User: What surface does this 80-residue minibinder cover on its target, the probable glycine cleavage system H protein from a Candidatus Bathyarchaeota archaeon?

Target: MMKNRNIPSDLLYTSNHEWVRIVGDEATIGITSYAQDYMRGILSMELPEPGRRVRRNEAIATVETAKTVLEVFSPLSGLVLQVNLNLVNRPLLIGQDPYGEGWIAKLKIENVSEVAELFDADRYRRYVEEMPEPMNISERNY

Starting binder: SEAEEERLLARLQREYAAASAEQKRLAAEALDLFENGKDAASKRRIRELKEEQRPIIREQNRLSAQIFEVLERIERYRAQ

Backbone model:
């Protein structure tokens, strides 16, 4: 419950609940804790292949749960350097440690100007606070 | 104007909430079948329910991006 409000101040974000950690020309990508309620019961994931070149907003991963299939979109254009193979056998890491062991992919950034389009933590917090509740209780997207 | 943007925000929020409610309804049916149904018909229906959710989720993503942009414009009006 409290982990759904964790928005680390050192990360960048998207409106689709992806987070980005940038060190030099490398970006690490994952899903925020805000998305965790709809990630319950993950059955499988598809991860990108290292060496794949992706564009910003291209789907790079798929999360299948008991009730839905969700896509993870790349926040930036780049070359996939590495994927978190621990998620193959332990997909629950995404919910248990979203900003640490739950990372999904690392990219070499190929278009630095796209970084300016990402949200800082304050903007992301304001954005998620303004998202409406569904007609049932407090879930935003599920 | 700010008033026009606030009306647009309210409309987008209602559309997003409606899409979210429909997605949640389909997801709940899929989850119920996953937990309680074990036959081939149940598995086919779950697949169908997940496919029905895809365009709704795409619409939610489009609406959320629009909501963000409207919020940015409202913030700029309020800073004047």
């Amino acid at each position: 419950m409290m982990k759904n409000r964790n928005i680390p101040s050192d990360l960048l974000y998207t409106s689709n609940h992806e987070w980005v950690r940038i060190v030099g020309d490398e970006a690490t990508i994952g899903i925020t804790s805000y998305a965790q309620d709809y990630m319950r019961g993950i059955l499988s994931m598809e991860l990108p292949e290292p060496g794949r070149r992706v564009r910003r907003n291209e789907a790079i991963a798929t999360v299948e749960t008991a009730k839905t299939v969700l896509e993870v979109f790349s926040p930036l254009s780049g070359l996939v350097l590495q994927v978190n193979l621990n998620l193959v056998n332990r997909p629950l890491l995404i919910g248990q440690d979203p900003y640490g062991e739950g990372w999904i992919a690392k990219l070499k950034i190929e278009n630095v100007s796209e970084v300016a389009e990402l949200f800082d933590a304050d903007r992301y917090r304001r954005y998620v606070e303004e998202m409406p509740e569904p007609m049932n209780i407090s879930e935003r997207n599920y | 104007s700010e008033a026009e943007e606030e009306r647009l925000l309210a409309r987008l929020q209602r559309e997003y909430a409606a899409a979210s409610a429909e997605q949640k309804r389909l997801a709940a049916e899929a989850l119920d079948l996953f937990e309680n149904g074990k036959d081939a018909a149940s598995k086919r229906r779950i697949r169908e329910l997940k496919e029905e959710q895809r365009p709704i989720i795409r619409e939610q993503n489009r609406l959320s991006a629009q909501i963000f942009e409207v919020l940015e414009r409202i913030e700029r009006y309020r800073a004047q």

Expert: Its two helices cover the target's strands and turn around K67, a helix running through R123 and E130, and nearby loops. All structures and binding outcomes here are computed, not measured. Each round builds on the best design so far, called the reference.

User: How does binding shift with A to I at position 65?

Expert: It shifts downward in the prediction, so alanine stays. Alanine only grazes target S15, whereas isoleucine presses against it and the binder moves, suggesting too little room for a branched side chain.

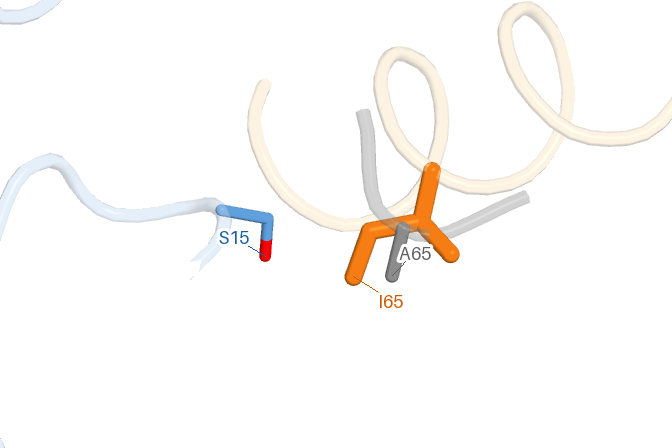
A to I at position 65, with the old side chain gray, the new one orange and target S15 blue. These views use one predicted model apiece and draw its polar contacts as dashes; the text counts only contacts that most of the models share.

User: Consider I to L at position 57 with L to I at position 71. Does that raise, lower or preserve binding?

Expert: It raises predicted binding, making this the reference. Residue 57 still skims target T68, V69 and L70, while 71 eases away from target E130. The binder repositions: its R58 meets target F73, and its F68 and E72 engage target R126. These contacts may explain the gain, but neither substitution can be credited alone.

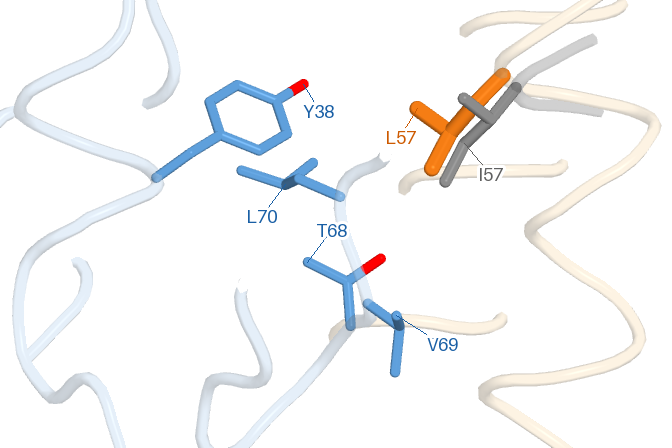
I to L at position 57, beside target T68, V69 and L70.

User: Report the expected outcome of Q to S at position 53.

Expert: Likely severely impaired, so glutamine stays. It hydrogen-bonds to target T68 and the backbone of K67. Serine is probably too short to do so, and the variant cannot be placed reliably.

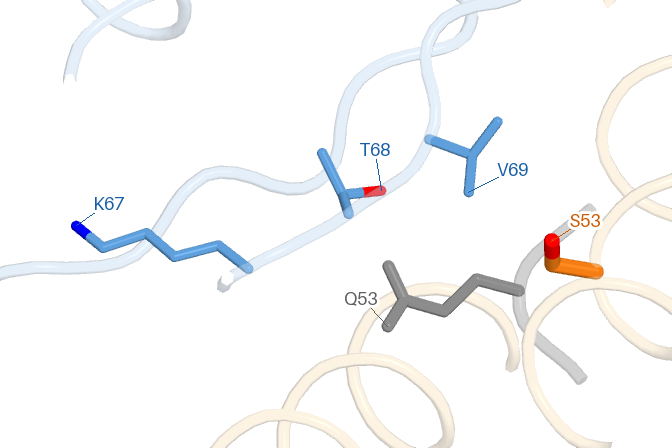
Q to S at position 53, near target K67, T68 and V69.

User: Is K to M at position 50 with F to Y at position 68 tolerated?

Expert: No, predicted affinity falls sharply, and both are dropped. Binder K50 forms a salt bridge with target E64 and a hydrogen bond to the T65 backbone, while binder F68 rests against the target helix. Methionine removes a charge and tyrosine adds a hydroxyl, but with no dependable arrangement to inspect, their effects cannot be separated.

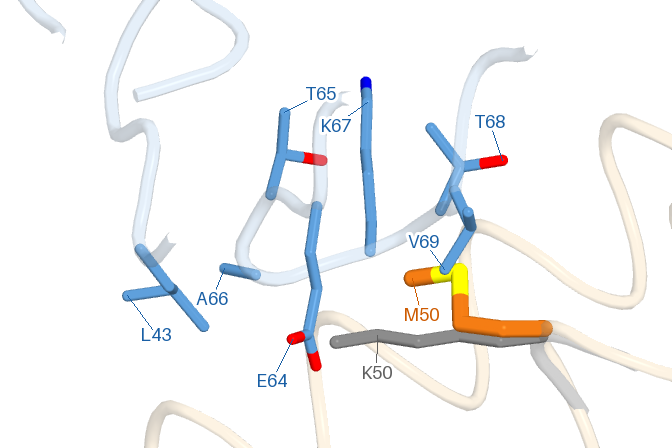
K to M at position 50, overlaid on the earlier pose beside target E64 through V69.

User: Which direction does binding move with K to E at position 24?

Expert: Upward, as modelled, and the substitution is kept. On the first helix, lysine brushes target E133, whereas glutamate lies against target I137. Binder L57 also settles onto target L70. Charge pairing does not explain the gain, though closer packing might.

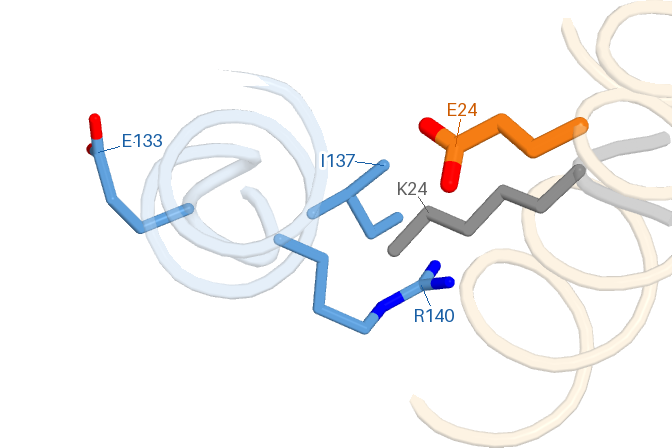
K to E at position 24, with target E133, I137 and R140.

User: How does binding shift with F to Y at position 68 alone?

Expert: Predicted binding shifts downward, so phenylalanine remains. Both rings contact target F119, R123 and Y127, leaving the loss unexplained. Partly burying a hydroxyl without a partner is one possible cost.

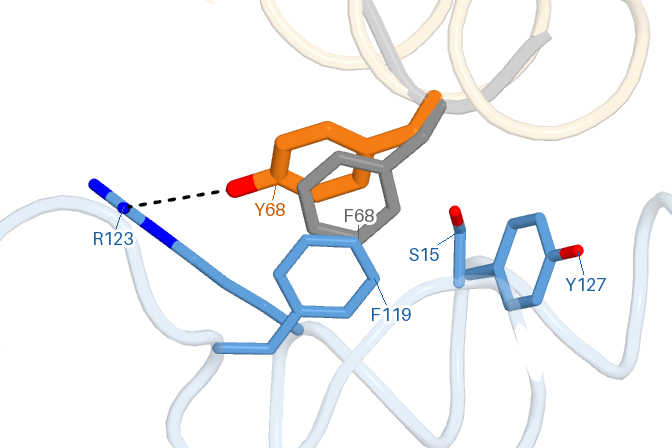
F to Y at position 68, among target F119, R123 and Y127.

User: Consider K to R at position 50 with R to P at position 58. What does that do to binding?

Expert: It lowers computed binding, and neither is kept. Arginine at 50 retains the salt bridge to target E64. Position 58 trades its salt bridge with target E71 for contact with F73. The binder shifts, and its Q53 loses the hydrogen bond to target T68. Proline may distort the second helix, though this round does not isolate it.

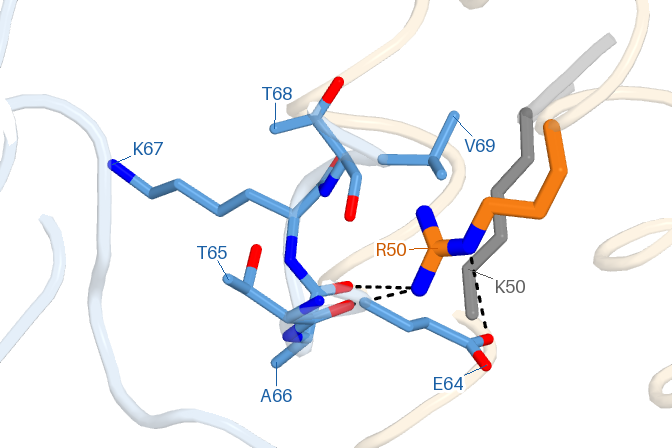
K to R at position 50, facing target E64 through V69.

User: What is the expected outcome of A to L at position 30?

Expert: Likely much worse than the reference, which stands. Both side chains touch target K67 from the first helix, but binder K50, R58 and N61 lose contacts with target K67, E71 and N16, respectively. The extra bulk may keep the neighboring helix from seating.

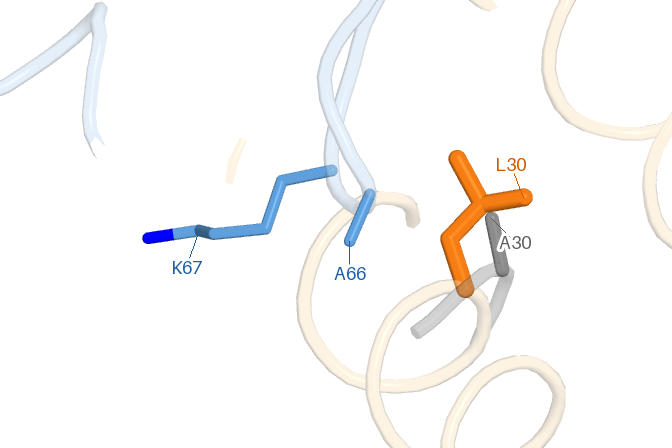
A to L at position 30, next to target A66 and K67.

User: Is F to Y at position 34 with S to L at position 64 tolerated?

Expert: Yes, and predicted affinity even improves, so both carry forward. Residue 34 still lies against target L43 and A66. Residue 64 exchanges a hydrogen bond to target Y127 for nonpolar contact with M131 and P132, and binder N61 gains a hydrogen bond to target N16. Leucine plausibly suits that greasy patch, but the credit belongs to the pair.

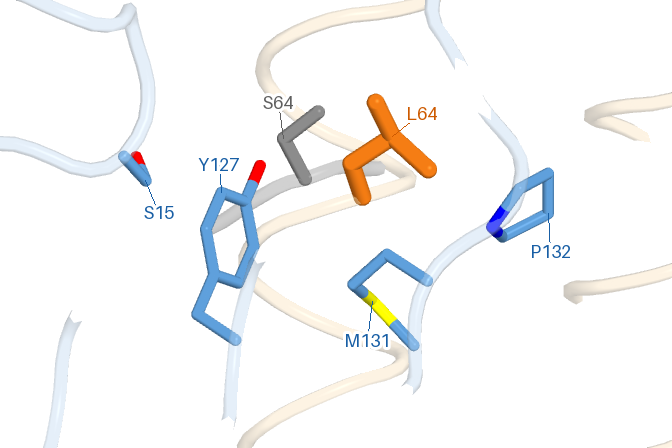
S to L at position 64, with target Y127, M131 and P132.

User: Which way does binding move with R to W at position 54?

Expert: Steeply downward in the prediction, so arginine stays. It lies along target E71 and forms a salt bridge with it. The bulky indole may not fit, although the variant's placement is too uncertain to tell.

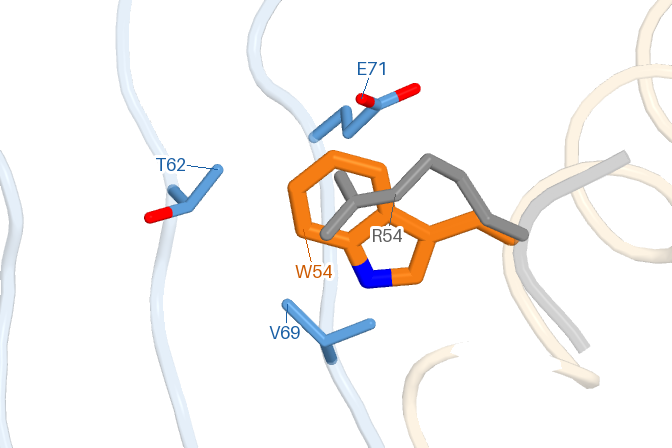
R to W at position 54, near target T62, V69 and E71.

User: How does binding shift, if at all, with R to I at position 54?

Expert: It shows no clear predicted shift, and the reference holds. Isoleucine gives up the salt bridge and scarcely reaches target E71. The charge therefore seems dispensable, which points to size or shape as tryptophan's problem.

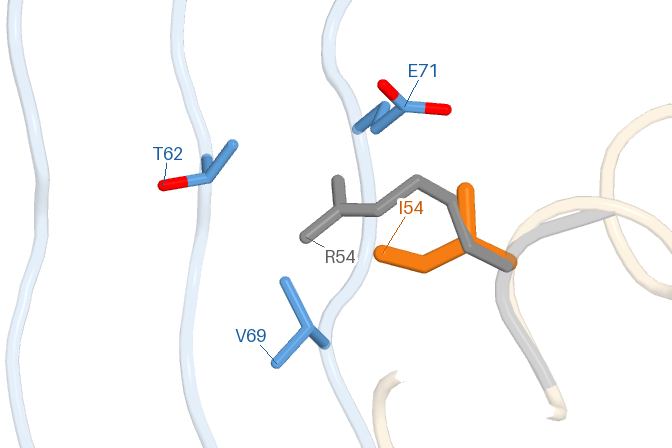
R to I at position 54, near target T62, V69 and E71.

User: Consider E to Q at position 52. Does it raise, lower or preserve binding?

Expert: It preserves modelled binding, and the reference is unchanged. Neither residue touches the target consistently, which probably explains why removing the charge matters little.

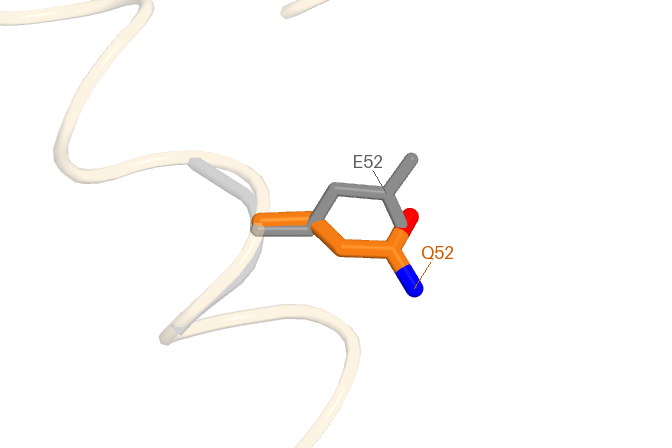
E to Q at position 52, with no target residue close enough to draw.

User: Report the expected outcome of L to Y at position 57 with Q to T at position 60.

Expert: Likely comparable to the reference, so neither is adopted. Tyrosine rests on target L70 as leucine does, while position 60 loses only a glancing contact with target M135.

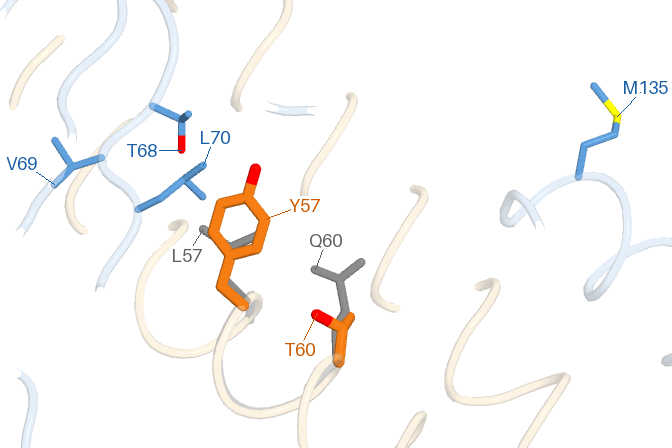
L to Y at position 57 and Q to T at position 60, with target T68, V69, L70 and M135.

User: Is L to F at position 57 tolerated?

Expert: Yes, with predicted affinity about unchanged, so leucine stays. The ring keeps contact with target L70 and also reaches T68. There appears to be room for an aromatic group, but little reward.

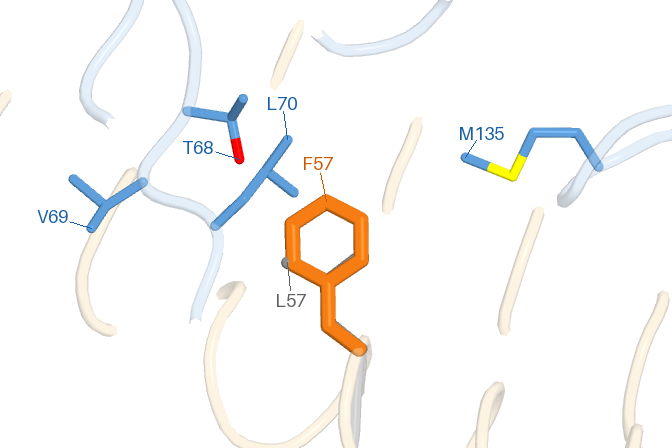
L to F at position 57, beside target T68, V69 and L70.

User: Which direction does binding move with K to W at position 50?

Expert: It stays roughly flat in the prediction, and lysine remains. Tryptophan loses the salt bridge but lies against target E64, and hydrogen-bonds to the backbone of A66 and K67 instead of T65. These contacts may offset the missing charge.

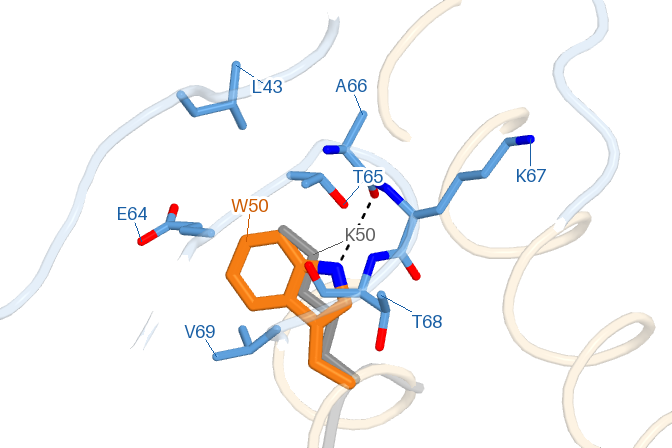
K to W at position 50, facing target E64 through V69.

User: How does binding shift with I to R at position 67?

Expert: It shifts upward as computed, giving a new reference. Isoleucine contacts target M131, whereas arginine lies along P132 and hydrogen-bonds to the E130 backbone. Binder F68 and I71 also gain contact with target E130. A long hydrogen-bond donor plausibly suits this helix end, where backbone carbonyls are often exposed.

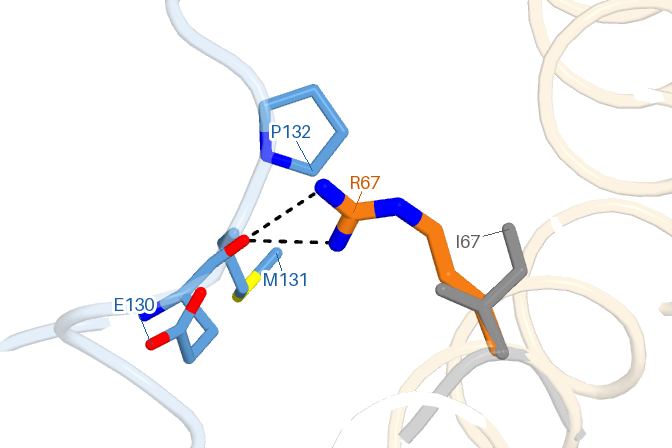
I to R at position 67, with target E130, M131 and P132.

User: Which design is best overall, and what does this target want?

Expert: The best design is: SEAEEERLLARLQREYAAASAEQERLAAEALDLYENGKDAASKRRIRELKEEQRPILREQNRLLAQRFEVIERIERYRAQ

It carries E24, Y34, L57, L64, R67 and I71. Its predicted binding is far better than the starting design's, and its interface is modelled with confidence.

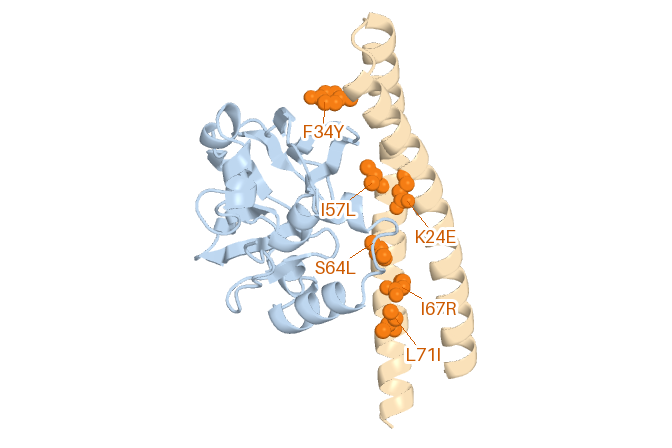
The final complex, with the target pale blue, the binder pale orange and the changed side chains as orange spheres.

Around the target's K67 turn, the predictions favor a small residue at binder position 30 and glutamine's hydrogen-bonding reach at 53. Position 50 accepts lysine or tryptophan, both of which combine packing with backbone hydrogen bonding. Along the strand, 57 takes leucine or an aromatic ring, and 54 takes arginine or isoleucine.

Against the target helix and its following loop, they favor phenylalanine at 68, arginine at 67 and leucine at 64, the last tested only alongside Y34. Binder E72 and E75 pair with target R123 and R126, though no round tests their importance.

The predictions argue against extra bulk at 30 or 65, serine at 53, tryptophan at 54, tyrosine at 68 and, less certainly, proline at 58.